# Substitutions in a minibinder against a Bacillaceae thioesterase domain-containing protein

Target sequence: MDIIEEFNHFIDESSEQEKEAMKLLLNSLKAKRENTNLTYIASLLQFKTTLLDENLLEMEMPNSPLLDNSLGIVHGGLTATLLDTALGTLASHVPGNKKGAVTVELKVDFLSPGIGEKFICRAEVVHNGRQLVRMEGKVRNEKGNLIASATGTFFKLPE

Starting binder: SNGVSEEQIETAARILDTTLQLADKYGLTQEQAEDTLEEFADIFPVSEELYQEALEILREVMAQN

Structure prediction before any mutation:
Amino acid sequence: MDIIEEFNHFIDESSEQEKEAMKLLLNSLKAKRENTNLTYIASLLQFKTTLLDENLLEMEMPNSPLLDNSLGIVHGGLTATLLDTALGTLASHVPGNKKGAVTVELKVDFLSPGIGEKFICRAEVVHNGRQLVRMEGKVRNEKGNLIASATGTFFKLPE
Amino acid sequence: SNGVSEEQIETAARILDTTLQLADKYGLTQEQAEDTLEEFADIFPVSEELYQEALEILREVMAQN
């Protein structure tokens, strides 16, 4: 069965929740098509990024049915994805880094359940070295409740 | 204590191995690899002795390439 036939068959039998999830998936692919600089995961999770200055970045992720675990709480791995993406994006914009950066280490402390309408990661440069960037980040919900914190080490790609 | 010393040995081995993997994957110069190891040692505390041993091994491995 080709992808068009599979899609139509799935939609015909879909619940309202499944249709909502499909709309989110379709919109993520449209967003990626319109901005090739987005990763697929960033588009799917609907990341919105604000670079506040060269050492500070905010990234937000709205809650959605795609994020929840079996308890109705955001999957810890997706909270970590928000942290890794936010810290890595900031690391790629630090002064003297033209080639980007890759994650060497991310340590996440999950401090409270991921409950809320949206999650905001504030990423901050701790130390901008010659080869490595040390970062930290905190994720809060829209009410300011601290969900998670992290430290990260990023390797600057050589020129 | 012995647990702290063993932890330091494991840390030194880890930062050395990571530095060597990065050096191989991205074609680092010897100076870039040494800078990377030094910066790892600033982040992940190791004794000066262990750092110097790791640095010596790094230099030897890099010289073989």
């Amino acid at each position: 069965m080709d992808i068009i036939e599979e899609f139509n068959h799935f939609i015909d039998e879909s619940s309202e929740q499944e249709k909502e999830a499909m709309k989110l998936l379709l919109n993520s692919l449209k967003a990626k098509r319109e901005n090739t600089n987005l990763t697929y995961i960033a588009s799917l999770l609907q990341f919105k990024t604000t670079l506040l200055d060269e050492n500070l970045l905010e990234m937000e992720m709205p809650n959605s049915p795609l994020l929840d675990n079996s308890l109705g709480i955001v999957h810890g791995g997706l909270t970590a994805t928000l942290l890794d993406t936010a810290l890595g994006t900031l690391a790629s914009h630090v002064p003297g880094n033209k080639k980007g950066a890759v994650t060497v280490e991310l340590k996440v402390d999950f401090l409270s359940p991921g409950i809320g309408e949206k999650f905001i990661c504030r990423a901050e440069v701790v130390h901008n070295g010659r080869q490595l960037v040390r970062m930290e980040g905190k994720v809060r919900n829209e009410k300011g409740n601290l969900i998670a914190s992290a430290t990260g080490t990023f390797f600057k790609l050589p020129e | 204590s012995n647990g702290v010393s063993e932890e330091q040995i494991e840390t030194a081995a880890r930062i050395l191995d990571t530095t060597l993997q990065l050096a191989d994957k991205y074609g680092l110069t010897q100076e870039q690899a040494e800078d990377t190891l030094e910066e790892f040692a600033d982040i992940f505390p190791v004794s000066e002795e262990l750092y110097q041993e790791a640095l010596e091994i790094l230099r030897e491995v890099m010289a073989q390439n």

All structures here are computed, so read every effect on binding as a prediction rather than a measurement.

## Round 1: histidine in place of Phe44

Binder Phe44, on helix 2, rests against target Glu105. Could histidine cost the binder some of its grip?

No, the predicted grip tightens greatly. His44 keeps the contact and adds a hydrogen bond to Glu105, probably suiting that carboxylate better than a nonpolar ring does. This variant becomes the baseline, the design that substitutions build on and are compared with.

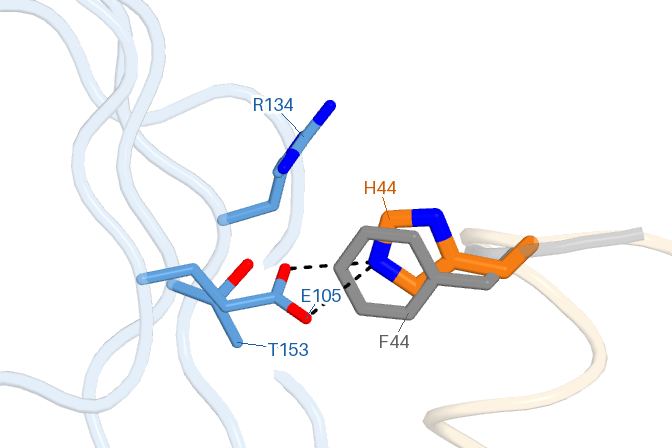
Histidine in place of Phe44 near target Glu105, Arg134 and Thr153, with the old side chain gray, the new orange and target residues blue. These views use one predicted model apiece and draw its polar contacts as dashes; some don't hold up in repeat predictions, and the text doesn't count them.

## Round 2: alanine in place of Glu39

Binder Glu39, on helix 2, lies along target residues Gly129 to Leu132, hydrogen-bonding to the backbone of Arg130, Gln131 and Leu132. Will alanine let the binder engage more strongly?

No, predicted binding is far weaker, with no reliable bound arrangement. Alanine's methyl group cannot accept those hydrogen bonds, which likely anchor the helix.

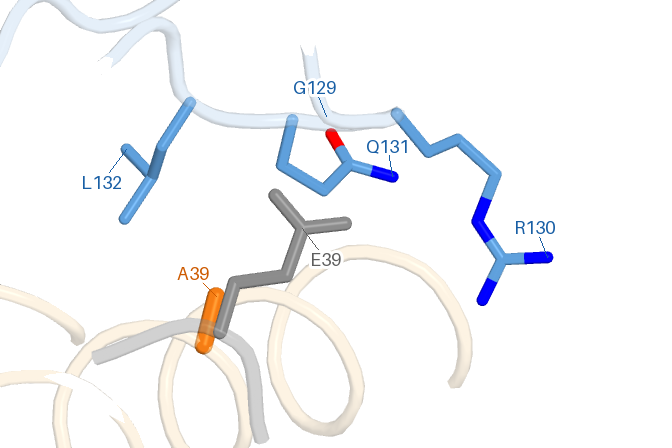
Alanine in place of Glu39, beside target Gly129 to Leu132.

## Round 3: phenylalanine in place of Tyr26, serine in place of Thr36, methionine in place of Ile43

Binder Tyr26 touches target Phe155, Leu157 and Pro158, while binder Thr36 and Ile43 meet target Gln131 and Arg134 respectively. Which direction does affinity move?

Sharply downward, in the prediction, and the binder's placement becomes uncertain. Disturbed packing is plausible, but no single substitution can be blamed.

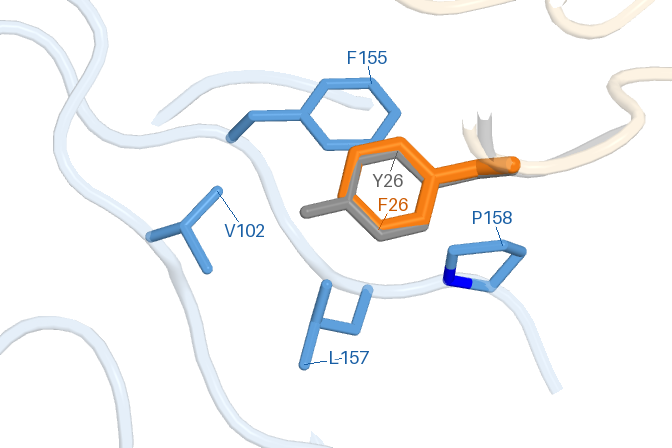
Phenylalanine in place of Tyr26, near target Phe155, Leu157 and Pro158.

## Round 4: tyrosine in place of Gln32, tryptophan in place of Thr36, arginine in place of Glu39

Binder Gln32 and Thr36 touch target Gln131, and binder Glu39 bonds to the backbone there. Does this variant at least match the baseline?

No, its predicted binding falls far short, without a dependable complex. Putting a positive charge where a carboxylate accepted hydrogen bonds could explain this, though the larger rings may also crowd the target.

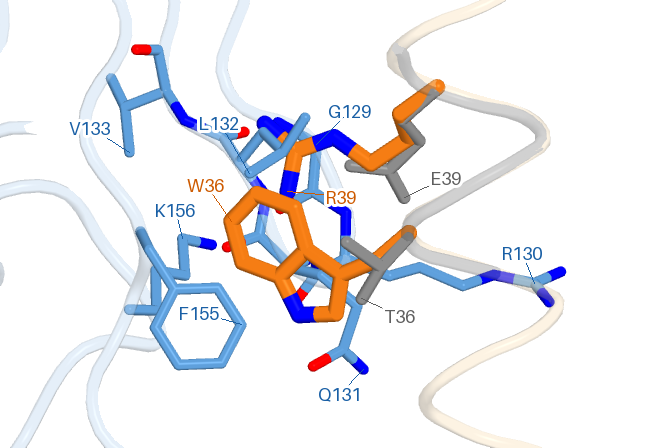
Arginine in place of Glu39 and tryptophan in place of Thr36, overlaid on the earlier pose near target Gly129 to Val133.

## Round 5: lysine in place of Asp24

Binder Asp24, on helix 1, makes no lasting target contact. Does the lysine variant bind less or more avidly?

About equally avidly, as modelled. Lys24 also stays clear, which probably makes the charge reversal harmless. The baseline keeps aspartate.

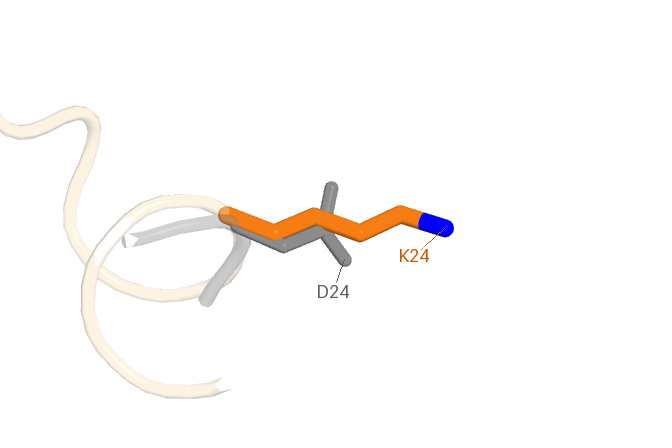
Lysine in place of Asp24, with no target residue nearby.

## Round 6: tryptophan in place of Glu39

Binder Glu39 holds the target backbone from Arg130 to Leu132. Could tryptophan cost the binder some grip?

Yes, the predicted grip loosens drastically, and no trustworthy docking emerges. The bulky ring presumably cannot replace the carboxylate's hydrogen bonds.

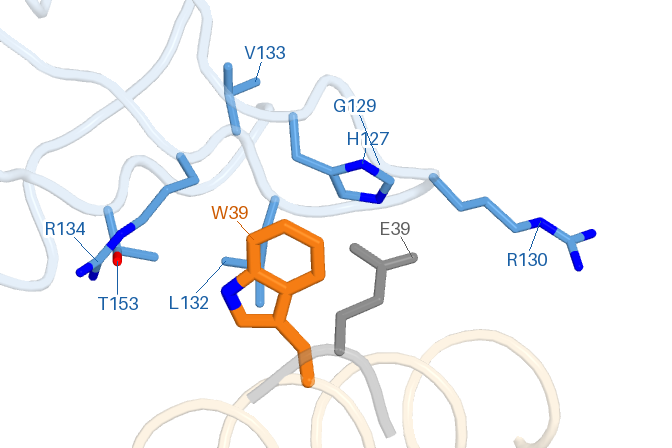
Tryptophan in place of Glu39, near target Gly129, Arg130 and Leu132.

## Round 7: methionine in place of Glu39

Binder Glu39 supplies both packing and hydrogen bonds around target Gln131. Will methionine strengthen engagement?

No, computed engagement is much weaker, leaving the binding mode unresolved. Methionine has similar reach, suggesting that filling the space is insufficient without the carboxylate.

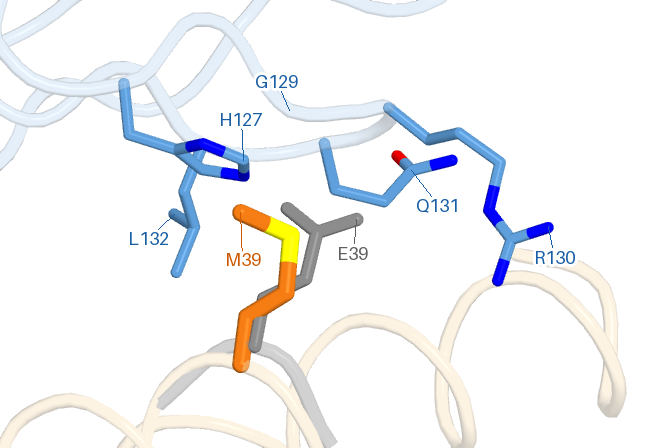
Methionine in place of Glu39, near target His127 and Gly129 to Leu132.

## Round 8: phenylalanine in place of Tyr26, isoleucine in place of Leu28, tryptophan in place of Phe40

Binder Tyr26 and Leu28 together cover target Phe155, Leu157 and Pro158; binder Phe40 sits on target Val104 and Leu132. Which way does affinity move?

Predicted affinity moves downward. Phe26 and Ile28 keep their partners, while Trp40 additionally reaches target Glu105 and Thr153. Binder Thr36 gains target Leu132, but binder His44 loses its packing against Glu105. Tryptophan may be crowding the histidine, although its effect is not isolated.

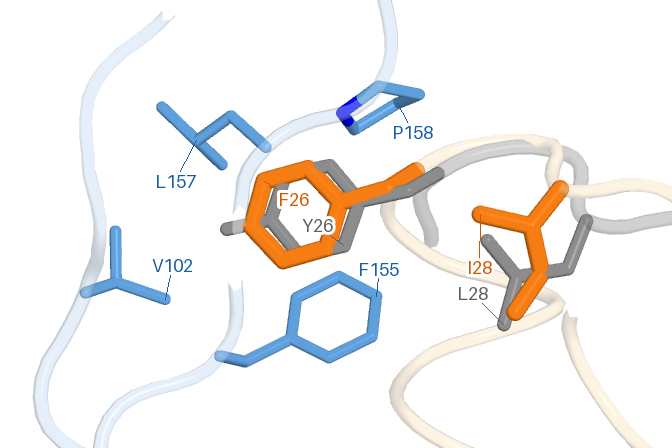
Phenylalanine in place of Tyr26 and isoleucine in place of Leu28, near target Phe155, Leu157 and Pro158.

## Round 9: proline in place of Thr36

Binder Thr36 touches target Gln131 from within helix 2. Does proline clear the bar set by the baseline?

No, predicted binding falls well below it, with no convincing placement. Proline probably distorts the helix one turn before binder Glu39.

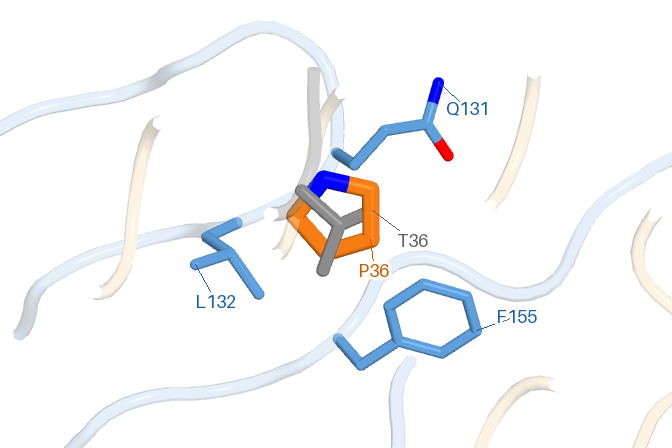
Proline in place of Thr36, near target Gln131, Leu132 and Phe155.

## Round 10: phenylalanine in place of Gln32

Binder Gln32, on helix 2, leans on target Gln131. Would you expect phenylalanine to bind less or more avidly?

Less avidly, according to the prediction. Phe32 only grazes Gln131, so flexible, polar glutamine seems the better neighbor.

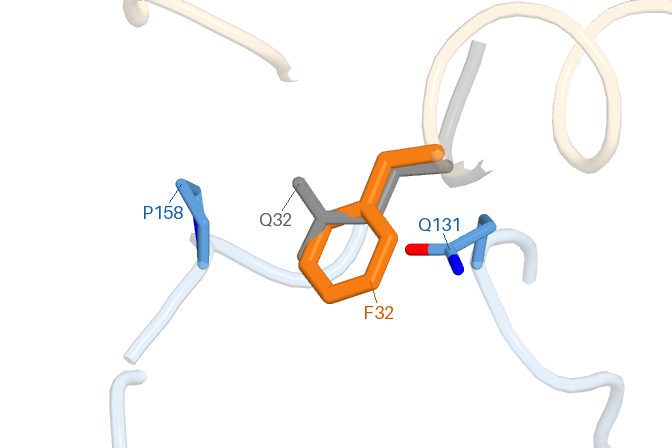
Phenylalanine in place of Gln32, near target Gln131 and Pro158.

## Round 11: aspartate in place of Glu34

Binder Glu34, on helix 2, has no consistent target partner. Could shortening it loosen the grip?

No, the predicted grip tightens, and Asp34 joins His44 in the baseline. Aspartate has no consistent partner either, so contacts do not explain the gain.

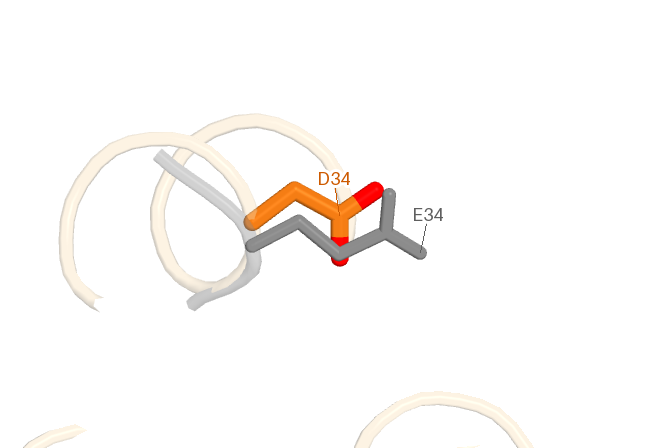
Aspartate in place of Glu34, with no target residue nearby.

## Round 12: methionine in place of Leu22, glutamate in place of Phe40, leucine in place of Ile43

In the binder, Leu22 meets target Phe155, Phe40 covers target Val104 and Leu132, and Ile43 touches target Arg134. Will this variant engage more strongly?

No, far less strongly as modelled, with no reliable orientation. Placing a charge against nonpolar Val104 and Leu132 is a plausible cause, but the other substitutions may contribute.

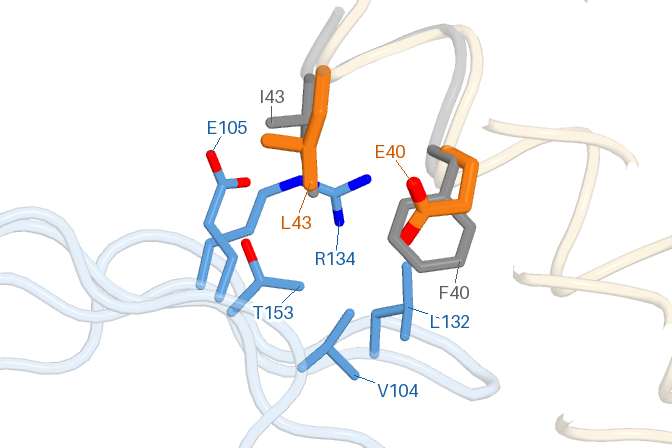
Glutamate in place of Phe40 and leucine in place of Ile43, near target Val104, Leu132 and Arg134.

## Round 13: alanine in place of Glu56

Binder Glu56, on helix 3, lies outside the interface. Where does alanine take the affinity?

Predicted affinity stays roughly put, probably because Ala56 is also outside it. The baseline keeps glutamate.

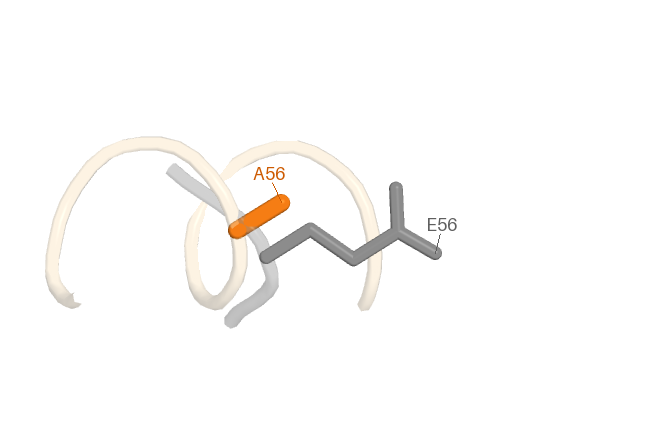
Alanine in place of Glu56, with no target residue nearby.

## Round 14: glutamate in place of Gly3, glycine in place of Pro45, alanine in place of Gln64

Binder Gly3 and Pro45 occupy loops, and Gln64 sits on helix 3; none regularly touches the target. Is this variant at least as good as the baseline?

Yes, its predicted binding surpasses it, and all three substitutions carry forward. The new residues form no lasting contacts, but binder Phe40 now also reaches target Glu105. A subtle repositioning may help, though no one substitution can take credit.

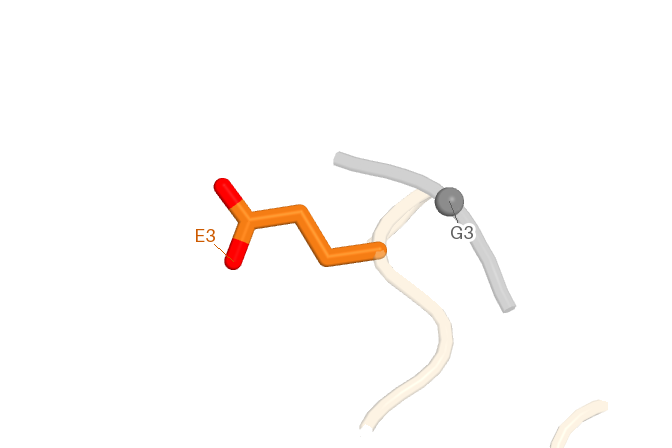
Glutamate in place of Gly3, with no target residue nearby.

## Round 15: arginine in place of Glu10

Binder Glu10, on helix 1, lacks a stable target contact. Is binding less or more avid with arginine?

About equally avid, by prediction. Arg10 finds no steady partner either, which likely explains the indifference. It is not kept.

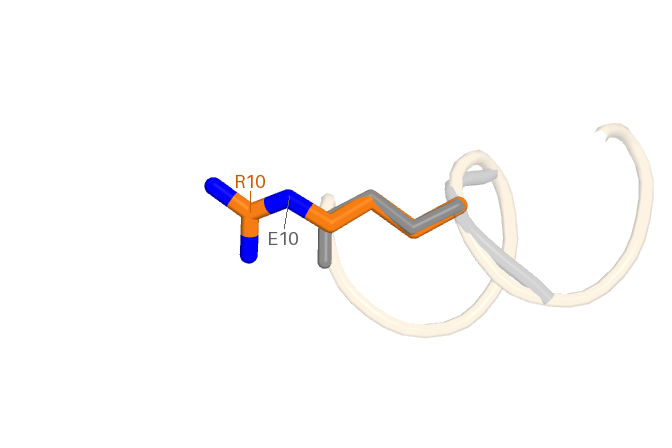
Arginine in place of Glu10, with no target residue nearby.

## Round 16: histidine in place of Leu22, asparagine in place of Gln32, glycine in place of Glu39

In the binder, Leu22 now touches target Val104 and Phe155, Gln32 meets target Gln131, and Glu39 bonds to the backbone there. Could these substitutions cost some grip?

Yes, the computed grip loosens severely, and the complex becomes uncertain. Losing Glu39 could suffice, judging from its single substitutions.

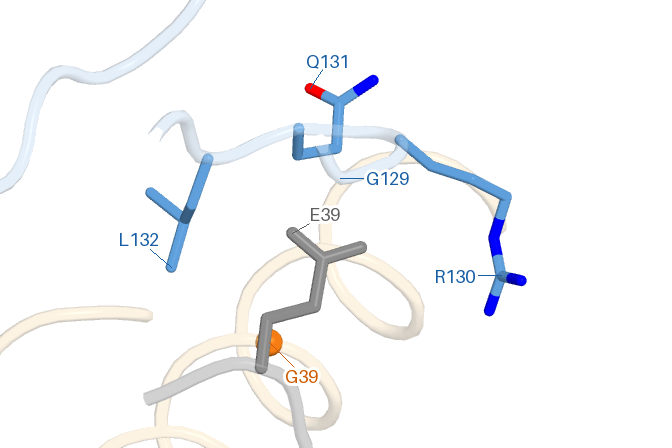
Glycine in place of Glu39, beside target Gly129 to Leu132.

## Round 17: tyrosine in place of Phe40

Binder Phe40 nestles against target Val104, Glu105 and Leu132. Will tyrosine engage them more strongly?

No, predicted binding weakens. Tyr40 keeps the same neighbors, so contacts offer no explanation; its hydroxyl may be costly to bury on this largely nonpolar patch.

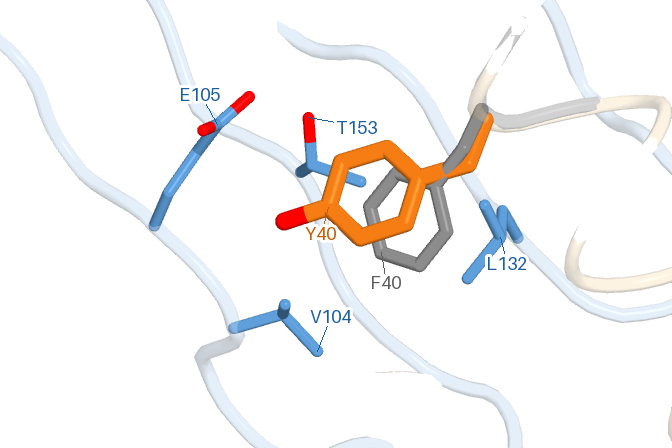
Tyrosine in place of Phe40, near target Val104, Glu105 and Leu132.

## Round 18: methionine in place of Glu31

Binder Glu31, on helix 2, has no persistent target contact. Which direction does affinity take with methionine?

Essentially neither, in the prediction. Met31 also lacks persistent contact, so its nonpolar surface presumably goes unused. The baseline stands.

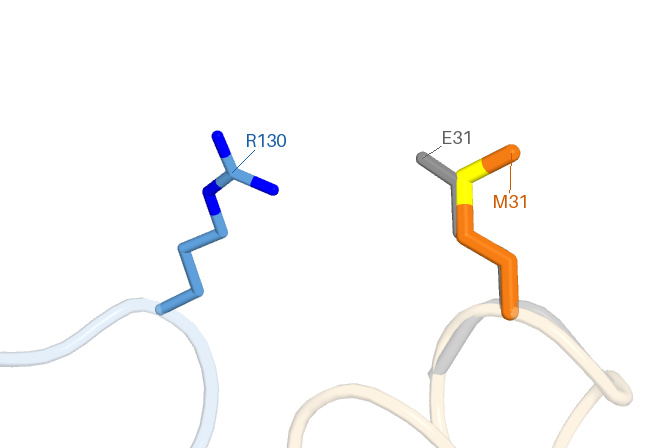
Methionine in place of Glu31, near target Arg130.

## Round 19: phenylalanine in place of Leu28, valine in place of Glu39, serine in place of Ile43

In the binder, Leu28 touches target Phe155 and Pro158, Glu39 holds the target backbone around Gln131, and Ile43 meets target Arg134. Does this variant measure up to the baseline?

No, predicted binding falls far short, with no credible bound arrangement. The missing carboxylate is again a likely contributor, though the three effects cannot be separated.

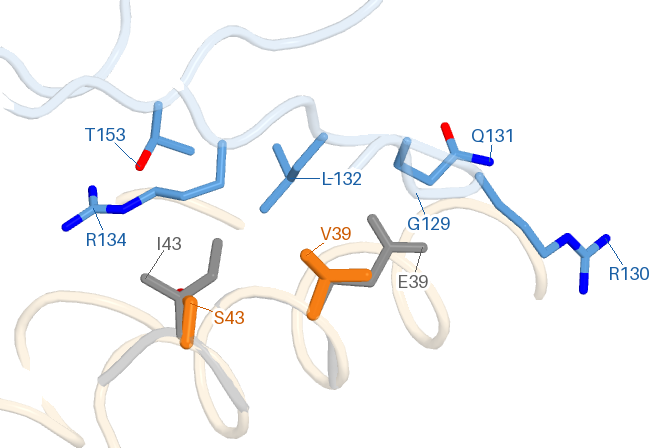
Valine in place of Glu39 and serine in place of Ile43, overlaid on the earlier pose near target Gly129 to Leu132 and Arg134.

## What this target wants from a binder

The best design comes from round 14 and is predicted to bind far better than the start. It carries Glu3, Asp34, His44, Gly45 and Ala64.

Final binder: SNEVSEEQIETAARILDTTLQLADKYGLTQEQADDTLEEFADIHGVSEELYQEALEILREVMAAN

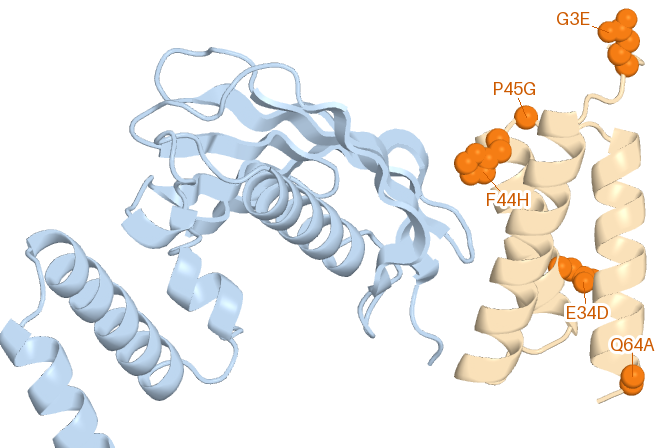
The final complex, with the target pale blue, the binder pale orange and side chains that differ from the start as orange spheres.

Above all, the predictions favor glutamate at binder position 39, hydrogen-bonded to the target backbone from Arg130 to Leu132. Small, flexible and aromatic replacements all fare far worse. They also favor histidine at binder position 44, as a hydrogen-bond partner for target Glu105, and phenylalanine over tyrosine at position 40, against target Val104 and Leu132.

In the modelled complex, binder Leu22, Tyr26 and Leu28 cover the nonpolar patch around target Phe155, and binder Ile43 rests against target Arg134. Nonpolar or aromatic side chains seem suitable there, although none is tested alone. Binder Gln32 and Thr36 give target Gln131 polar neighbors, while binder Arg14 and Asp35 form salt bridges with target Glu105 and Arg130 respectively.

The predictions argue against proline at binder position 36, phenylalanine at 32 and, less certainly, a negative charge or larger ring at 40. Single charge changes outside the interface make little difference, yet some other substitutions outside it improve predicted binding for reasons that remain unclear.